The target is a MoaD/ThiS family protein from Bacteria, and the sequence shown may be one domain of it: MVTIVCKMSALGTVALELKKPEKLSRVQQLLAEKTGEPLGDVIVIRNGNVLGPEELISPADELVFFPAIAGG
The starting binder is a 93-residue minibinder built from four helices: PINDLKKVKKEVVNFLENGDQDDEEEKKKIIRKLIKALREFLRENKGEEFKEIRRKFRETVREYQEGKEDRLIIILKLLTLLLKILEILEQQN

Where on the target does the binder sit? It covers a mostly apolar patch. Strand residues Ile43, Ile45, Val64, Phe66 and Pro67 form its floor, and loop residues Met8, Arg46 to Val50 and Ala68 to Gly72 surround them. Proteins of this family are small sulfur carriers that work through a Gly-Gly tail, here Gly71 and Gly72. In the starting model, two binder helices do the work. On helix 1, Val13, Leu16 and Glu17 meet Ile45 and the loop at Asn47 and Gly48. On helix 4, Leu72, Ile73, Leu76, Lys77, Leu79, Thr80 and Leu83 run along Met8, Ile43, Phe66, Pro67, Ile69 and Gly71.

How are the answers reached? Nothing here has been made or tested in a laboratory: structures and binding effects alike are computed. Every substitution is in the binder, and each variant is compared with the template, the best-predicted design so far. A variant that comes out ahead becomes the next template; otherwise the template stays.

What happens when two leucines facing the target are replaced together, L16V on helix 1 and L76T on helix 4?

Prediction: this variant is expected to hurt, so the starting design remains the template. Leu16 packs against Ile45 and Phe66, while Leu76 touches Met8, Phe66, Pro67 and Ile69. With both changed, the model no longer places the binder reliably, and no new contacts can be read. A likely reason is the loss of apolar surface, since valine is smaller than leucine and threonine is more polar. The pair can't be split from this result alone.

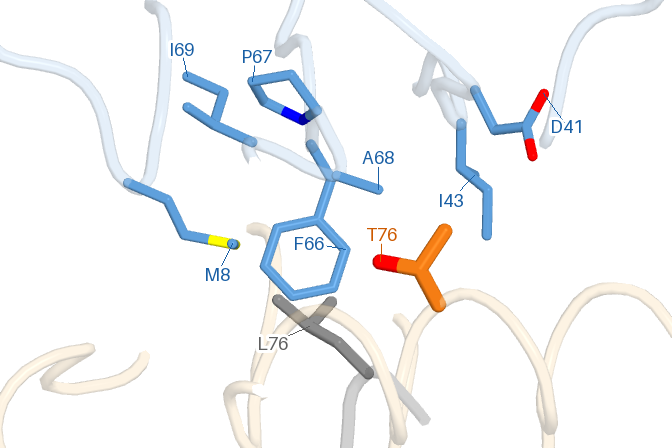
L76T in close-up, with the old side chain in gray, the new one in orange and target residues including Met8, Phe66, Pro67 and Ile69 in blue. Throughout, dashed lines are the polar contacts of just the one model drawn; some don't hold up in repeat predictions, and the text doesn't count them.

What if a helix 1 side chain is trimmed, V13A?

Prediction: the smaller residue comes out ahead, and V13A is carried forward in the new template. Val13 packs on Ile45 and Gly48, and Ala13 still does. Elsewhere, Lys10 gains a hydrogen bond to the target's Asn49, and Lys56 now packs on Gly71. Perhaps the shorter side chain lets the helix settle better beside the loop, though that is an inference. As the only substitution, V13A can take the credit.

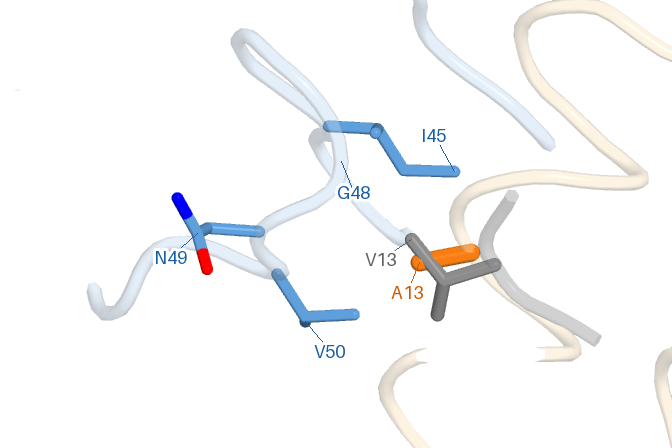
V13A in close-up, with target residues Ile45, Gly48, Asn49 and Val50.

Can four polar or charged positions be changed at once: Q21L in a loop, K56N and E59K on helix 3, and K84R on helix 4?

Prediction: yes, the variant comes out ahead, and all four substitutions join the template. Gln21 has no steady contact with the target, whereas Leu21 packs on Phe66. Asn56 keeps the contact with Gly71 that Lys56 had. Lys59 reaches Gly72, which Glu59 did not, while position 84 goes from a marginal touch on Ala70 to nothing steady. Apolar leucine plausibly suits the aromatic Phe66 better than polar glutamine does, but the gain belongs to the group.

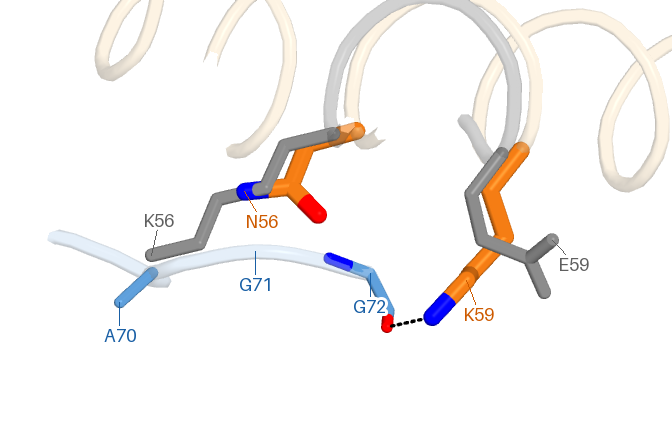
K56N and E59K in close-up, with target residues Ala70, Gly71 and Gly72.

How does the interface take three substitutions on helix 1, A13L, L16M and E17W, along with I73N on helix 4?

Prediction: this variant is expected to hurt badly, and the template is unchanged. Before the change, Ala13 packs on Ile45 and Gly48, and Leu16 on Ile45 and Phe66. Glu17 packs on Ile45 and Asn47, and its side chain hydrogen-bonds to the backbone of Asn47 and Gly48. Ile73 sits against Met8 and Ile69. Afterwards the binder has no dependable placement. One plausible contributor is I73N, which puts a polar amide where an apolar side chain met apolar neighbours, but the four effects can't be separated.

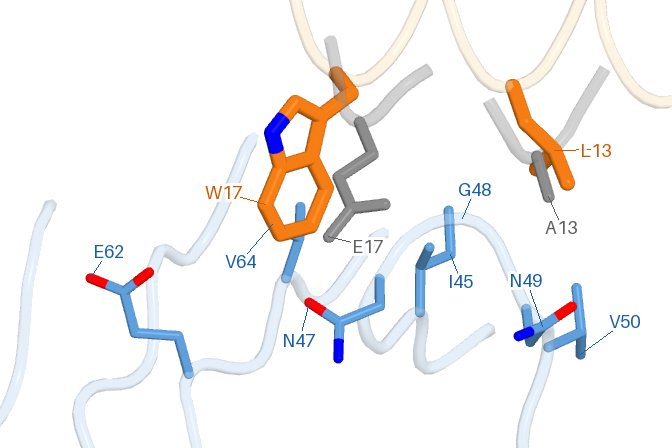
E17W and A13L in close-up, with target residues including Ile45, Asn47, Gly48 and Val64.

What do two modest swaps do, Y64F on helix 3 and L79M on helix 4?

Prediction: together they come out ahead, and both enter the template. Position 64 has no steady target contact as either tyrosine or phenylalanine. Position 79 packs on Ile43 as leucine and continues to do so as methionine, another apolar residue. The listed contacts therefore don't explain the gain, nor do they show which substitution brings it.

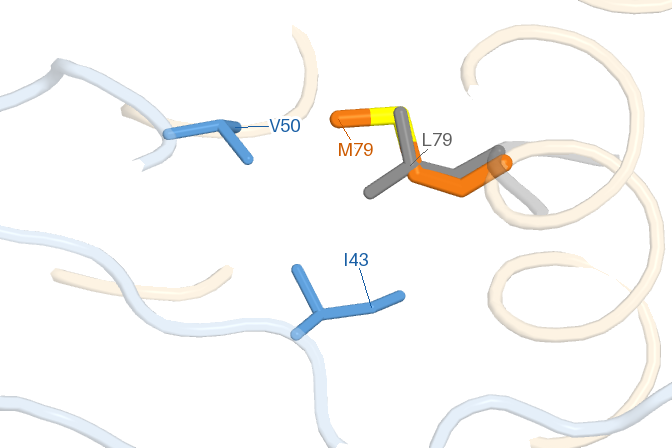
L79M in close-up, with target residues Ile43 and Val50.

What does L16V on helix 1 do as a single substitution?

Prediction: it is expected to hurt badly, so Leu16 stays in the template. Leu16 touches both Ile45 and Phe66; Val16 keeps Phe66 but loses Ile45. The shorter side chain probably can't cover both residues. Because nothing else changes, this result belongs to position 16, and it suggests that L16V could also have contributed to the loss when it was paired with L76T.

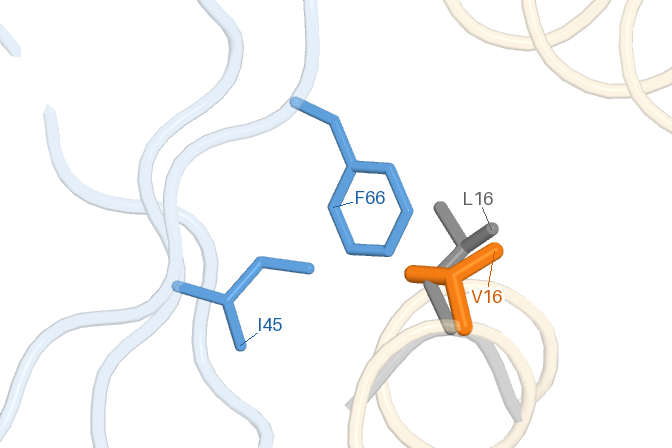
L16V in close-up, with target residues Ile45 and Phe66.

Do larger or rearranged side chains fit at four contact positions: K10R on helix 1, N56G on helix 3, and L76F and K77R on helix 4?

Prediction: the combination falls far behind, and none of it is kept. Lys10 hydrogen-bonds to the backbone of Gly48 and to Asn49; Arg10 retains only the bond to Asn49. Gly56 loses Gly71, and Arg77 gives up Ile69 for a faint touch on Ala70. Phe76 still meets Phe66 and Pro67, but trades Met8 and Ile69 for Ile43 and Ala68. Nearby, Thr80 loses both its packing on Ile69 and its hydrogen bond to that residue's backbone, while Glu17 gains Val64. The bulkier ring at 76 may disturb the fit of helix 4, though four substitutions share the blame.

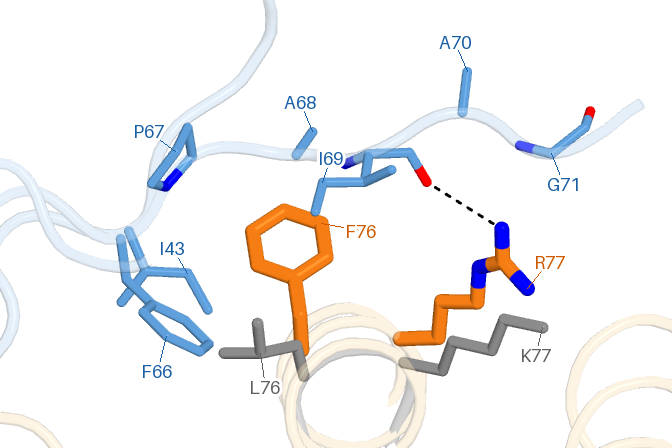
L76F and K77R in close-up, with target residues including Phe66, Pro67, Ile69 and Ala70.

What follows from E25R on helix 2 combined with R71L and Q91A on helix 4?

Prediction: essentially no change, so the template stays as it is. None of these three positions has a steady contact with the target, before or after. Even reversing the charge at position 25 makes no clear difference, which fits side chains that lie away from the interface.

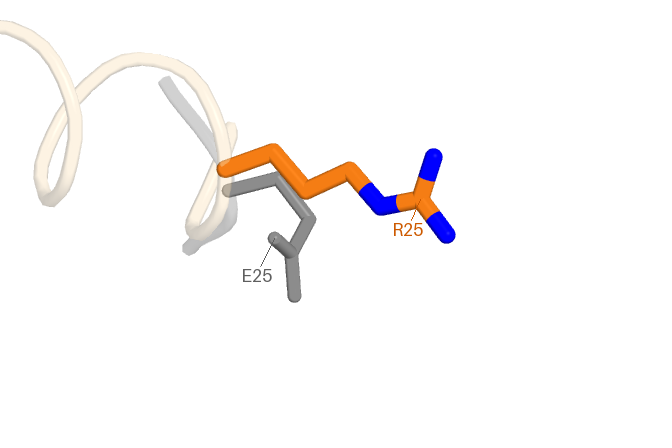
E25R in close-up, with no target residue near enough to be drawn.

Is an aromatic residue useful in R58F, on helix 3?

Prediction: the variant is level with the template, which is retained. Arg58 makes no steady contact with the target, and neither does Phe58. A large apolar ring can add to an interface only where it meets the partner, and here it does not.

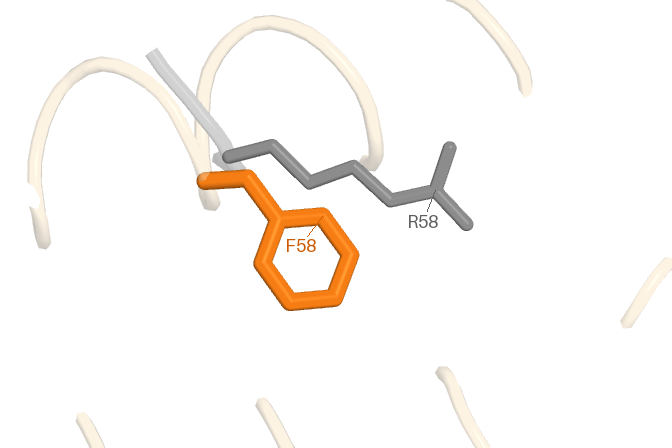
R58F in close-up, with no target residue near enough to be drawn.

What becomes of the binder with K10V on helix 1, L21W in the loop, and M79W and L83I on helix 4?

Prediction: it comes out far behind, and the template keeps its original residues. Lys10 packs on Gly48 and hydrogen-bonds to that residue's backbone and to Asn49. Leu21 covers Phe66, Met79 packs on Ile43, and Leu83 touches Ile43 and Val50. In the variant, the model finds no trustworthy arrangement. Valine's side chain can't form hydrogen bonds, so K10V plausibly costs something, but the two tryptophans and the isoleucine are not ruled out.

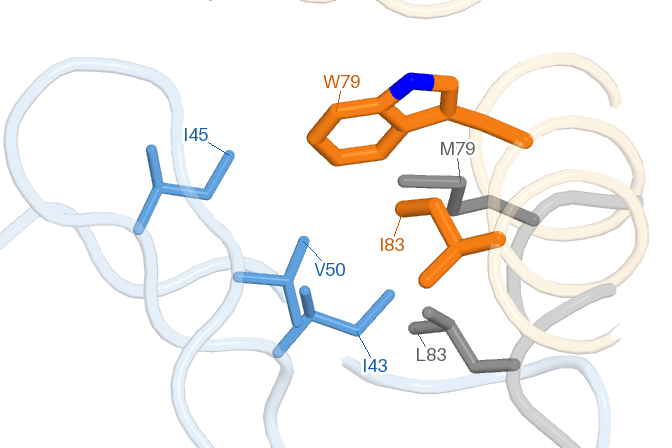
M79W and L83I in close-up, with target residues Ile43, Ile45 and Val50.

Can changes near the start of the chain, P1S and N3P, matter when joined with K36T on helix 2?

Prediction: they are expected to help, and all three are carried into the template. Yet none of these positions steadily touches the target in either version. The contacts leave the gain unexplained; an effect on the binder's own fold is possible, but nothing here demonstrates it.

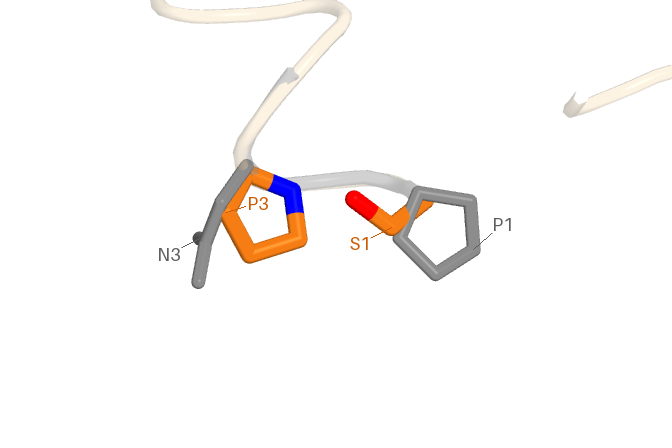
P1S and N3P in close-up, with no target residue near enough to be drawn.

What is the effect of A13G on helix 1 together with T80V on helix 4?

Prediction: a large loss, leaving the template unchanged. Ala13 packs on Ile45, while Gly13 only grazes Ile45, Gly48 and Val50. Thr80 packs on Ile69 and its side chain hydrogen-bonds to that residue's backbone; Val80 packs on Ala68 and Ile69 without the bond. Lys10 also loses its hydrogen bond to the backbone of Gly48. Replacing threonine's hydroxyl with an apolar group accounts for the bond lost at position 80, but how much each substitution costs remains unknown.

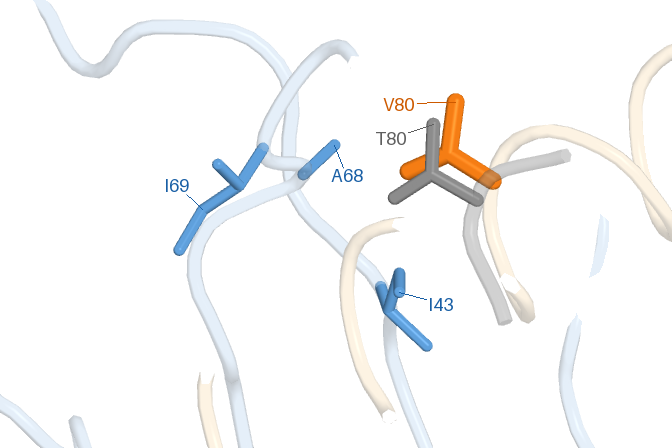
T80V in close-up, with target residues Ile43, Ala68 and Ile69.

How does the design respond to N14Q on helix 1, K33L on helix 2 and L89V on helix 4?

Prediction: it scarcely responds, and the template is kept. Position 14 makes only marginal contact with Gly48, as asparagine or as glutamine. Positions 33 and 89 have no steady target contact in either form. The similar outcome fits a set of substitutions that leaves the interface largely alone.

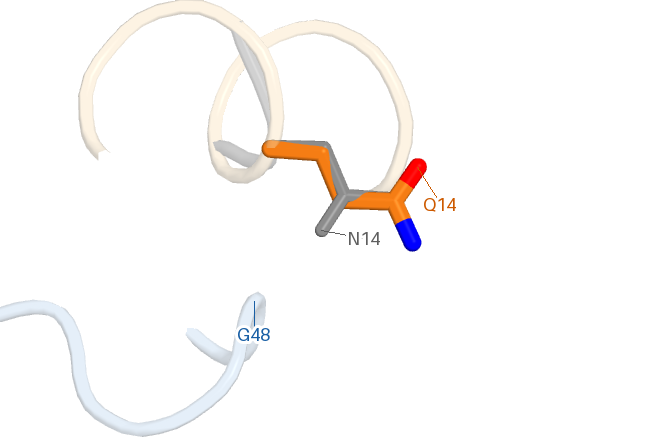
N14Q in close-up, with target residue Gly48.

What if helix 1 receives two lysines, A13K and E17K, while L21A and M79A shorten two apolar side chains?

Prediction: this variant is expected to hurt severely, and the template stands. Ala13 packs on Ile45, and Glu17 combines packing on Ile45 and Asn47 with hydrogen bonds to the backbone of Asn47 and Gly48. Leu21 covers Phe66, and Met79 covers Ile43. After the changes, no contact can be assigned with confidence. E17K reverses the charge at a well-connected position, a plausible source of trouble, but the alanines also remove apolar surface.

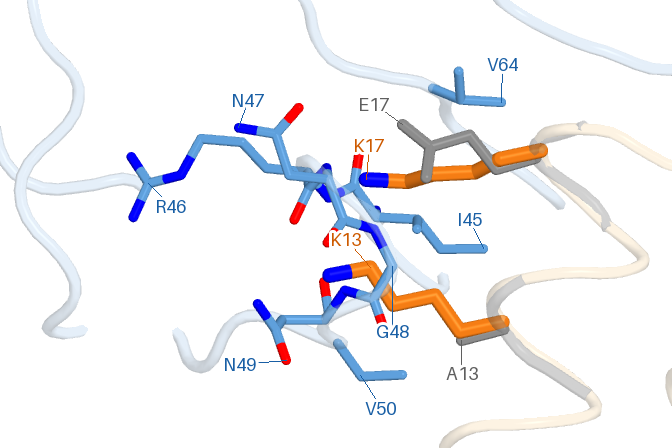
E17K and A13K, laid onto the earlier design's pose, with target residues including Ile45, Asn47, Gly48 and Val64.

Can the interface absorb E17N on helix 1, L21W in the loop, K59L on helix 3 and L76Y on helix 4?

Prediction: it comes out far behind, so all four template residues remain. Glu17 has its packing and backbone hydrogen bonds at Asn47 and Gly48, Leu21 rests on Phe66, and Lys59 packs on Gly72. Leu76 spans Met8, Phe66, Pro67 and Ile69. The variant's position on the target is too uncertain to interpret. Tyrosine brings both bulk and a polar hydroxyl to an apolar contact, which may be unfavourable, though no single substitution can be blamed.

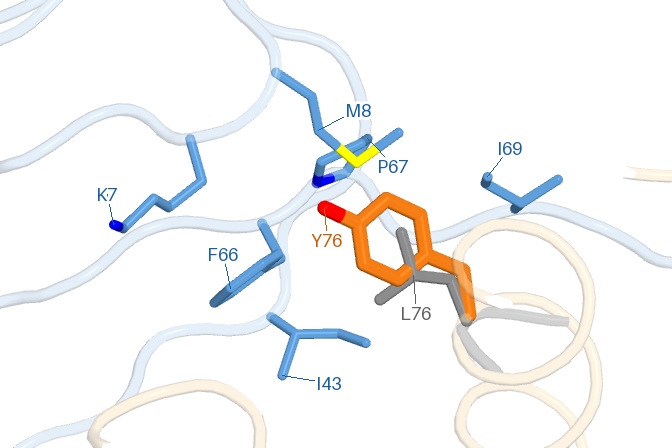
L76Y, laid onto the earlier design's pose, with target residues including Met8, Phe66, Pro67 and Ile69.

Does exchanging one positive residue for another matter in K6R, on helix 1?

Prediction: no clear difference appears, and Lys6 stays in the template. Neither lysine nor arginine makes a steady contact with the target here. The charge is also the same, so little change is unsurprising.

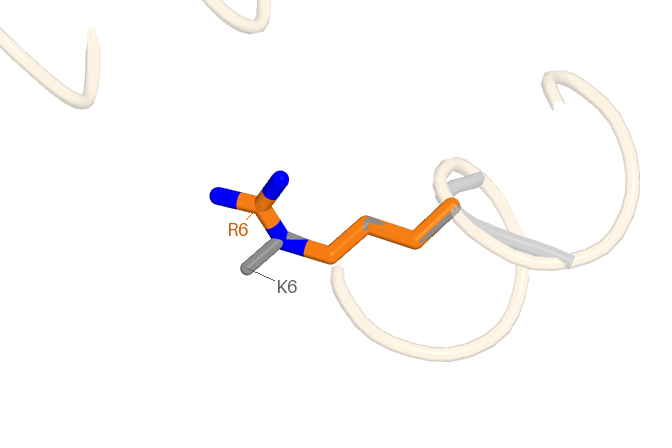
K6R in close-up, with no target residue near enough to be drawn.

Which design is predicted best overall? It is the template formed when P1S, N3P and K36T joined V13A, Q21L, K56N, E59K, K84R, Y64F and L79M. It comes out far ahead of the starting design in the prediction, with a confidently modelled interface: SIPDLKKVKKEVANFLENGDLDDEEEKKKIIRKLITALREFLRENKGEEFKEIRRNFRKTVREFQEGKEDRLIIILKLMTLLLRILEILEQQN

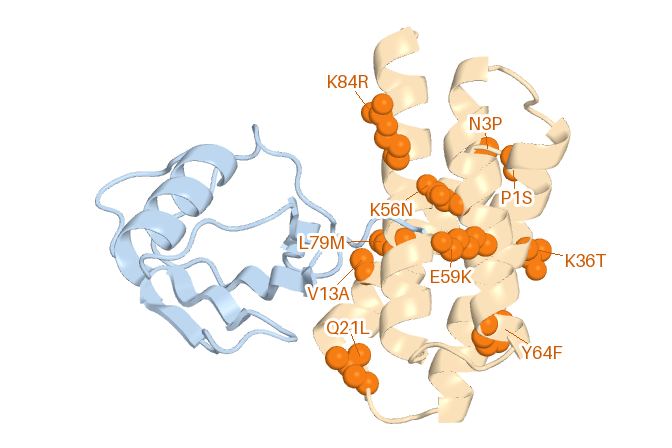
The whole final complex, with the target in pale blue, the binder in pale orange and the side chains that differ from the start as orange spheres.

What does this target want from a binder? The predictions favor an apolar core with polar anchors around it. The clearest lessons are at positions 13 and 16, where single substitutions were tried: small Ala13 is preferred to valine beside Ile45, and Leu16 is preferred to valine across Ile45 and Phe66. Leucine or lysine at 13, glycine at 13 and methionine at 16 appear only in losing combinations, so their own costs are uncertain.

On helix 4, Leu76 is worth keeping against Met8, Phe66, Pro67 and Ile69; threonine, phenylalanine and tyrosine all occur in losing groups. Apolar residues also suit positions 72, 73, 79 and 83, near Met8, Ile69, Ile43 and Val50. Leu21 and Met79 arrive in winning groups, while tryptophan or alanine at either position appears only in losing ones.

Which polar contacts deserve protection? Glu17 and Lys10 bond to the Asn47 to Asn49 loop, and Thr80 bonds to the backbone of Ile69. Every replacement tried at these three positions belongs to a losing group, which advises caution without proving that each bond is essential. Near the glycine tail, Asn56 and Lys59 are reasonable choices, again with shared credit.

What should be avoided? The predictions speak against shortening Leu16, and more tentatively against adding bulk or charge at 13, polar residues at 73 or 76, and several simultaneous changes at contact positions. Away from the interface, many substitutions make little difference, but the unexplained gain with P1S, N3P and K36T shows that a lack of target contact doesn't guarantee a lack of predicted effect.